A helical minibinder against the LytTR domain of LytT

A proline set in a strand, with a tryptophan next to it, marks a site on the HTH LytTR-type domain of the sensory transduction protein LytT from Oceanobacillus iheyensis. All structures and binding outcomes described here are computed rather than measured.

Target sequence: LVVNLDEKMMVIDPNQIGFAAREGRTVKIHFISNEVIETKMNLKELEEKLSGFPFYRPHRSYLVNMDCIKEITPWFNGAYNLVIKDLAESTIPVSRTAAKGLFDALQG

Starting binder: MSLIDQVEALAEQIKDKQDKKDALMFLSFGRNYLNSGKWSEEAKARMRRTLRRWKKQIERKIAEEAQ

The predicted pose of the binder on its target:
Amino acid sequence: LVVNLDEKMMVIDPNQIGFAAREGRTVKIHFISNEVIETKMNLKELEEKLSGFPFYRPHRSYLVNMDCIKEITPWFNGAYNLVIKDLAESTIPVSRTAAKGLFDALQG
Amino acid sequence: MSLIDQVEALAEQIKDKQDKKDALMFLSFGRNYLNSGKWSEEAKARMRRTLRRWKKQIERKIAEEAQ
Repeated sequence: LVVNLDEKMMVIDPNQIGFAAREGRTVKIHFISNEVIETKMNLKELEEKLSGFPFYRPHRSYLVNMDCIKEITPWFNGAYNLVIKDLAESTIPVSRTAAKGLFDALQG
Repeated sequence: MSLIDQVEALAEQIKDKQDKKDALMFLSFGRNYLNSGKWSEEAKARMRRTLRRWKKQIERKIAEEAQ
């Protein structure tokens, strides 16, 4: 994966990405190392560039590497959280509408 | 009875239709997870811990519905 930063192009191994998140008007790519870079791509564009790797949209503001999911924490009212295999054990929400698709994708 | 069977039996006692549906959906996923050859024994152990926590939350839900 090649990502344009302000003054350089960065070659990224998708396996090192834990998740990406929209934070305000920008998208931030979070590595399993907890290093963070900013991209001008939106999550849809990023998802398209990561085709062939097991990324999933558990929420409209997130794109998660399914190989990096450590744990799924159920809650009533159809909400779930994902715990990521990164140093910070980042927690990512799963919307009710995305939960079945996530479970189906993990079964595979 | 296995852990997954115990939690499923409890989930069937939930009165709220949406909460029951949500609980059973996760339990179906958990059953397939534990029966699959795809996951390591360490991953399955984590799923069993999640199911034990879920069991307690379902028990609490049932008790709240009885009030």

The binder has 67 residues, so any residue numbered 70 or above belongs to the target. The binder's second helix lays M25, F26 and F29 around target F103, while its third crosses the proline, P74. This design is the first lead.

Trial 1 combines V7L, A45G and R46Y. Only R46, in helix 3, has a steady partner, resting against target K70 and hydrogen-bonding to its backbone. Predicted binding is on a par with the current lead, which stays. The variant cannot be placed reliably, so the tyrosine's contacts are unknown.

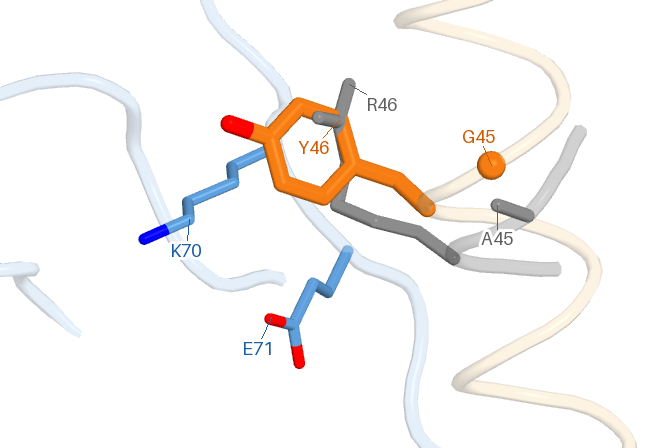
R46Y and A45G near target K70 and E71, with old side chains gray, new ones orange and target residues blue. These views use one predicted model apiece and draw its polar contacts as dashes; the text counts only contacts that most of the models share.

Trial 2 makes Q18D, D22Y and R53K. Binder Q18 touches target R96, D22 forms a salt bridge with R96 and hydrogen bonds with G78 and Y80, and R53 pairs with E71. The computed outcome, compared with the current lead, is a loss. No dependable pose emerges, but removing the polar links of D22 is a plausible cause.

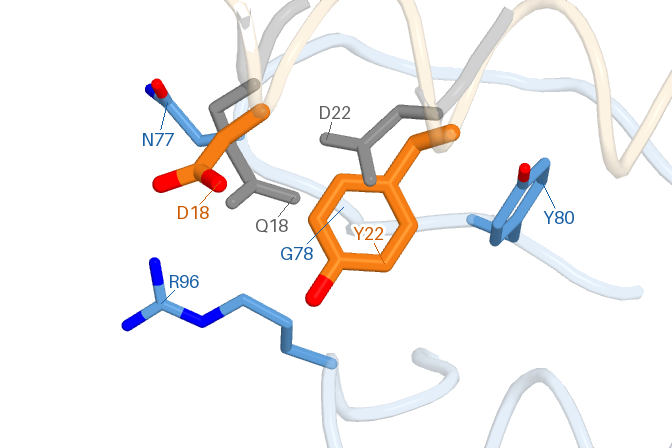
D22Y and Q18D with target N77, G78, Y80 and R96.

Trial 3 pairs Q18E, beside target R96, with Y33F, at a position lacking steady contact. Introduced into the current lead, they produce a loss in predicted binding. Glutamate might seem a natural partner for arginine, and the uncertain pose leaves the result unexplained.

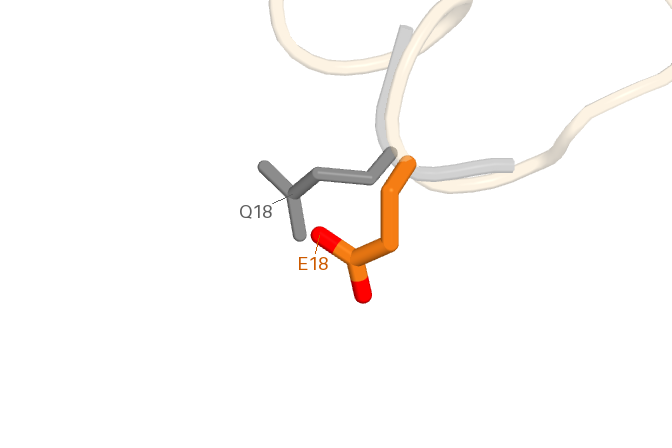
Q18E, with the old binder overlaid on the new pose.

Trial 4 joins R46Y, at target K70, to W54Y, where the tryptophan covers P74, W75 and F76. This binder is predicted to be a far stronger hit and becomes the current lead. Y46 lies along K70 and E71, Y54 keeps only P74, and binder I14 and K61 also leave F76. Since R46Y brought no gain in trial 1, the smaller ring at 54, alone or with Y46, may seat helix 3 better against the strand.

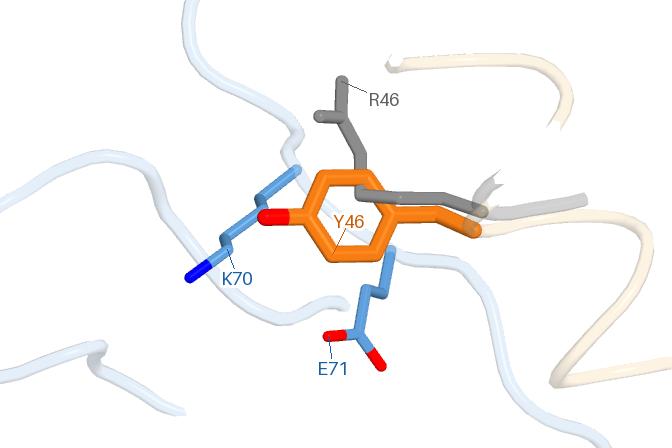
R46Y beside target K70 and E71.

Trial 5 tests Q18F, F26V and Y46W. Binder Q18 grazes R96, F26 nestles among P74, Y80 and F103, and Y46 meets K70 and E71. The outcome for modelled engagement is a large loss. Placement is uncertain, though valine probably cannot fill the hydrophobic space that F26 occupies.

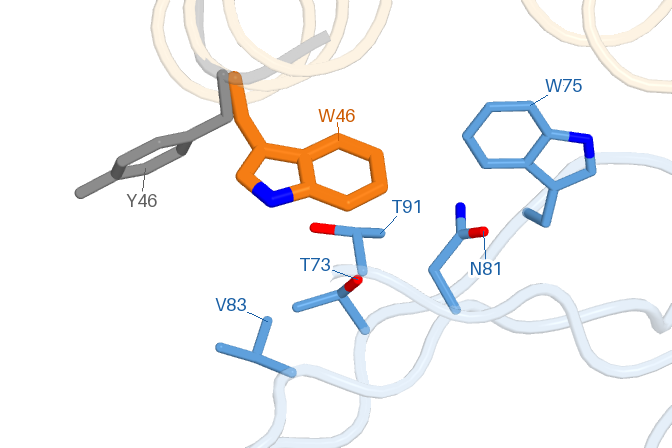
Y46W with target T73, W75, N81, V83 and T91, the old binder overlaid on the new pose.

Trial 6 brings I4V, S28D and Q57M. Of the old residues, only Q57 reaches the target, brushing P74. When binding is modelled, the result is parity, and the current lead stays. M57 lightly touches P74 and W75, Y46 gains a hydrogen bond to K70, and K38 switches from the backbone of L106 to that of Q107. These adjustments apparently matter little or cancel.

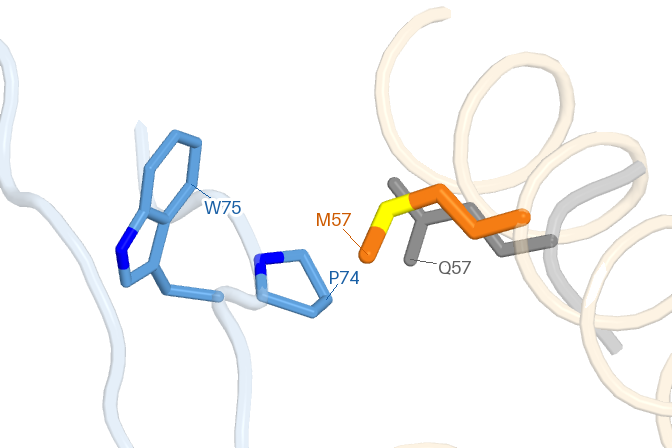
Q57M beside target P74 and W75.

Trial 7 makes F29V and T50V. Binder F29 sits among I72, F103, L106 and Q107, while T50 touches P74 and hydrogen-bonds to the I72 backbone. Against the current lead, the predicted outcome is a large loss, with no trustworthy pose. Valine has neither the ring's reach nor the threonine's hydroxyl, and either deficit could matter.

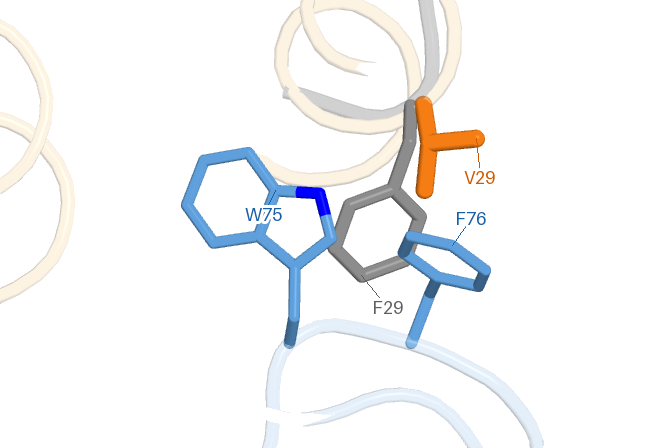
F29V with target W75 and F76, the old binder overlaid on the new pose.

Trial 8 combines M25F, F29W and K38L. Binder M25 leans on K100 and F103, F29 fills the adjoining hydrophobic patch, and loop residue K38 hydrogen-bonds to the L106 backbone. Together the mutations produce a steep fall in predicted binding. The pose is unresolved, but larger rings may crowd F103, and leucine's side chain cannot donate a hydrogen bond.

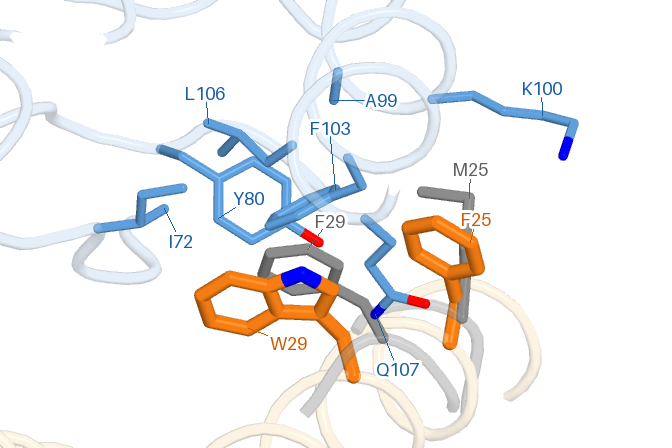
F29W and M25F with target I72, K100, F103, L106 and their neighbours.

Trial 9 makes I4V, T50S and Q57M. Binder I4 has no steady contact, T50 meets the I72 backbone and P74, and Q57 skims P74. The variant is a far stronger predicted hit and becomes the current lead. S50 keeps the hydrogen bond but gives up P74, while M57 settles against P74 and W75. Trial 6 shared I4V and Q57M, so shedding the threonine's methyl may permit a closer fit, unless S28D masked a benefit there.

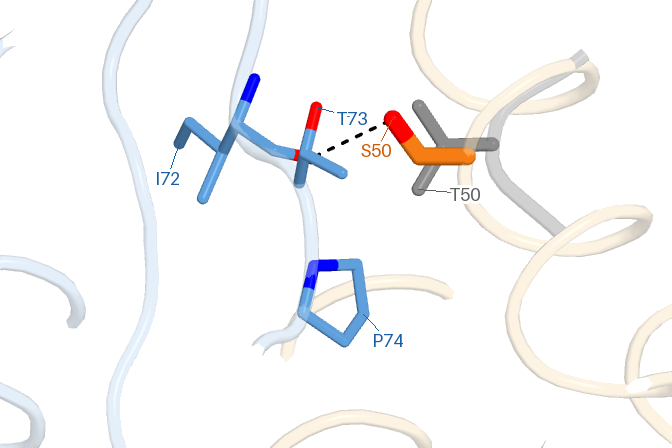
T50S beside target I72, T73 and P74.

Trial 10 tests Y46R, R49K and Y54F. Binder Y46 lies over K70 and E71, R49 forms a salt bridge with E71, and Y54 rests on P74. Computed engagement suffers a large loss. R46 hydrogen-bonds to the K70 backbone and F54 retains P74, but K49 scarcely reaches E71 and W39 leaves L106. New hydrogen bonds from D22, N32 and K38 seem not to offset the reduced contact around E71.

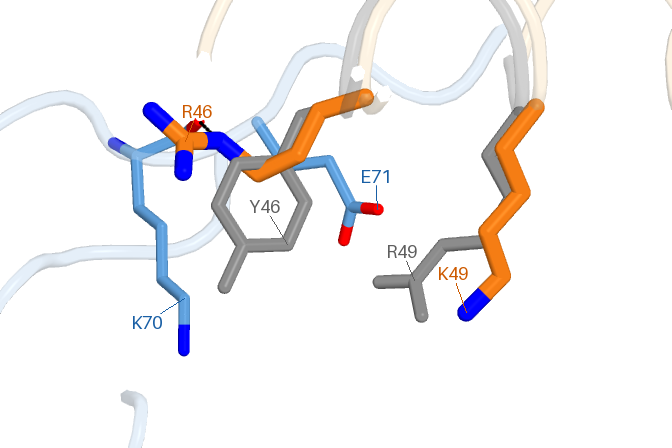
Y46R and R49K beside target K70 and E71.

Trial 11 introduces S28D, Y46P and R49K. Binder S28 grazes Q107, Y46 covers K70 and E71, and R49 pairs with E71. Predicted binding falls far below the current lead. D28 still grazes Q107 and K49 keeps the salt bridge, but P46 hardly reaches its partners. The D22 bridge to R96 disappears, as do the K38 and W39 contacts with L106. Proline may both remove packing surface and disturb helix 3.

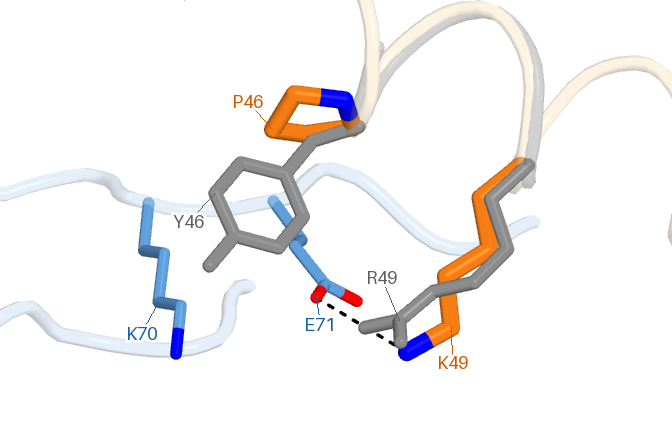
Y46P and R49K beside target K70 and E71.

Trial 12 makes S28L, F29N and S50M, altering a faint contact with target Q107, the ring against F103 and the hydrogen bond to I72. The computed outcome relative to the current lead is a large loss. No reliable pose results, but asparagine is probably too polar for its patch, and methionine puts bulk in place of a hydroxyl.

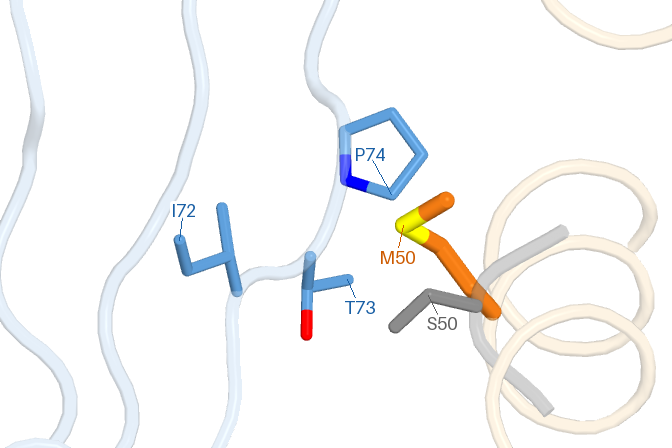
S50M with target I72, T73 and P74.

Trial 13 applies S50T, Y54F and M57Q. Binder S50 bonds to the I72 backbone, Y54 meets P74, and M57 covers P74 and W75. Placed in the current lead, the mutations produce a large predicted loss. T50 keeps the bond and joins F54 on P74, while Q57 bonds to the P74 backbone and touches F76. D22 trades its R96 bridge for a bond to G78, K38 gains Q107, M25 loses K100 and W39 loses L106. Changes around the proline may thus shift the whole interface.

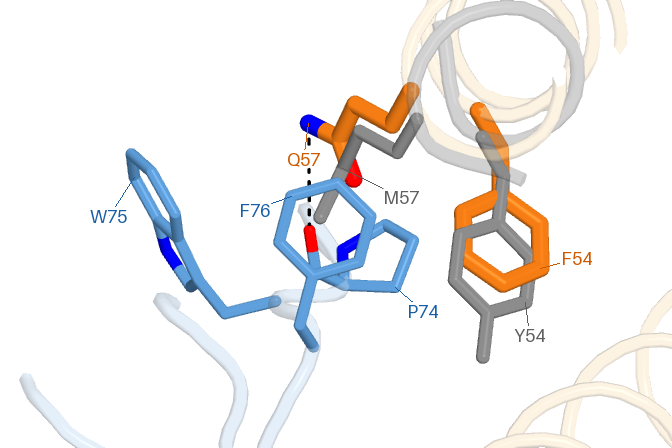
M57Q and Y54F with target P74, W75 and F76.

Trial 14 combines Q18E, N32H and Y46D. Binder Q18 contacts R96, N32 brushes Q107, and Y46 spans K70 and E71. This binder is predicted to be a far weaker hit than the current lead. Its placement is doubtful, though aspartate at 46 would offer less surface and could repel E71.

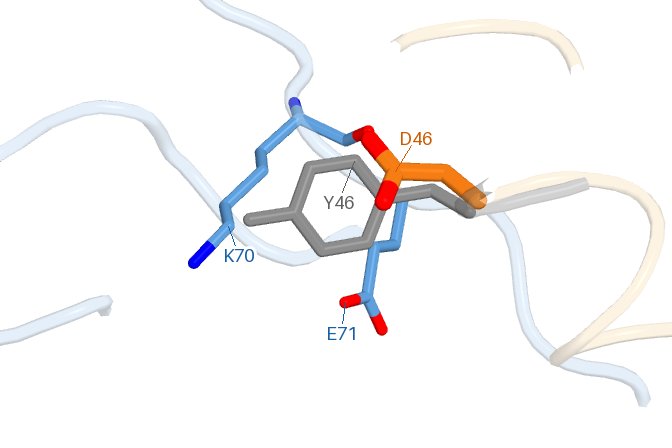
Y46D with target K70 and E71.

Trial 15 pairs Q18E, next to target R96, with F29T, which replaces the ring among I72, F103, L106 and Q107. The outcome for modelled engagement is a large loss, without a settled pose. The drop exceeds that of trial 3, which also carried Q18E, suggesting that threonine is a poor substitute for the ring.

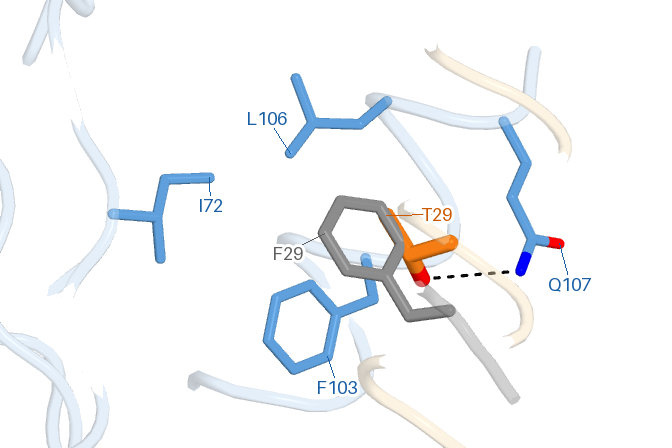
F29T with target I72, F103, L106 and Q107.

Trial 16 makes W39V and Y54V. Binder W39 reaches from a loop to L106, and Y54 rests on P74. Predicted binding is far poorer than the current lead's. The pose is unreliable, but short valines probably cannot span the gaps these rings fill.

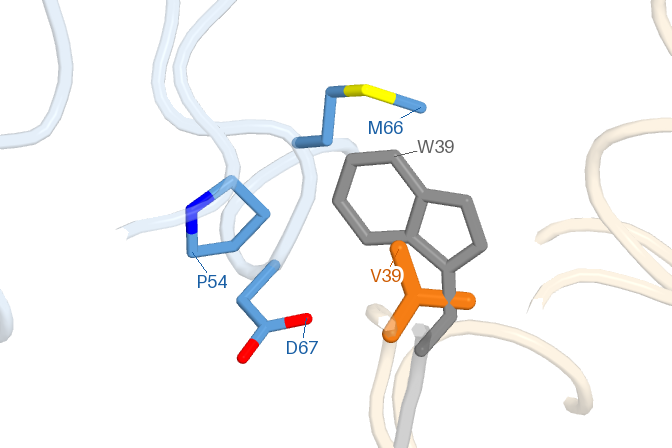
W39V with target P54, M66 and D67, the old binder overlaid on the new pose.

Trial 17 tests G30A, A45G and R60A, all at helical positions without steady target contact. The computed outcome is a gain, and the variant becomes the current lead. The new residues make no steady contact either, so the interface offers no explanation. Alanine at 30 might stabilise helix 2, but no mutation is isolated.

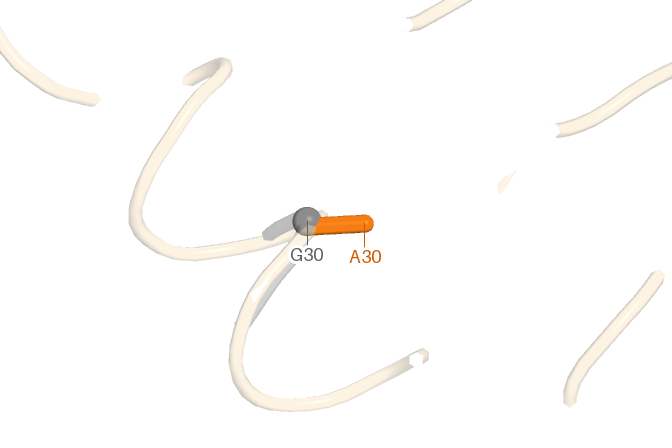
G30A, with no target residue near enough to be drawn.

This last variant is the best overall, predicted to bind far better than the start. It carries I4V, G30A, A45G, R46Y, T50S, W54Y, Q57M and R60A.

Final binder: MSLVDQVEALAEQIKDKQDKKDALMFLSFARNYLNSGKWSEEAKGYMRRSLRRYKKMIEAKIAEEAQ

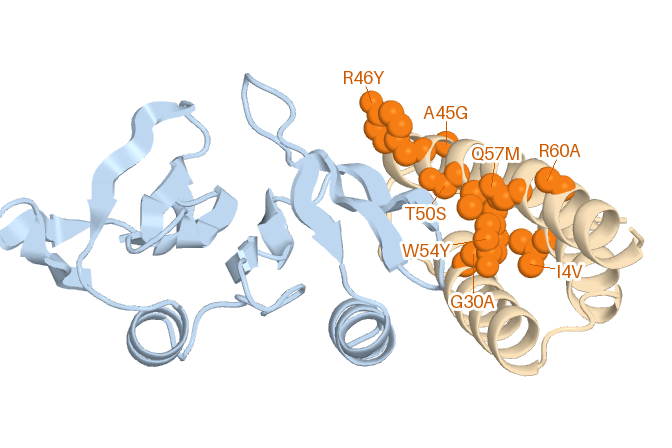
The final complex, with the target pale blue, the binder pale orange and side chains that differ from the start as orange spheres.

The predictions favor a binder that covers two neighbouring surfaces, both confidently modelled in the final complex. Around target F103 and L106, they favor phenylalanines at binder 26 and 29, flanked by M25 and W39, with D22 pairing with R96 and K38 bonding to the L106 backbone. Along the strand, they favor tyrosine at 46 over K70 and E71, arginine at 49 opposite E71, a small hydroxyl at 50 for the I72 backbone, and tyrosine at 54 and methionine at 57 around P74.

They disfavor replacing the interface rings with short side chains, putting a polar or larger residue at 29, adding bulk at 50, making 18 acidic, and replacing Y46 with a charged residue, proline or tryptophan. Because every trial changes more than one residue, each single-position preference remains an inference.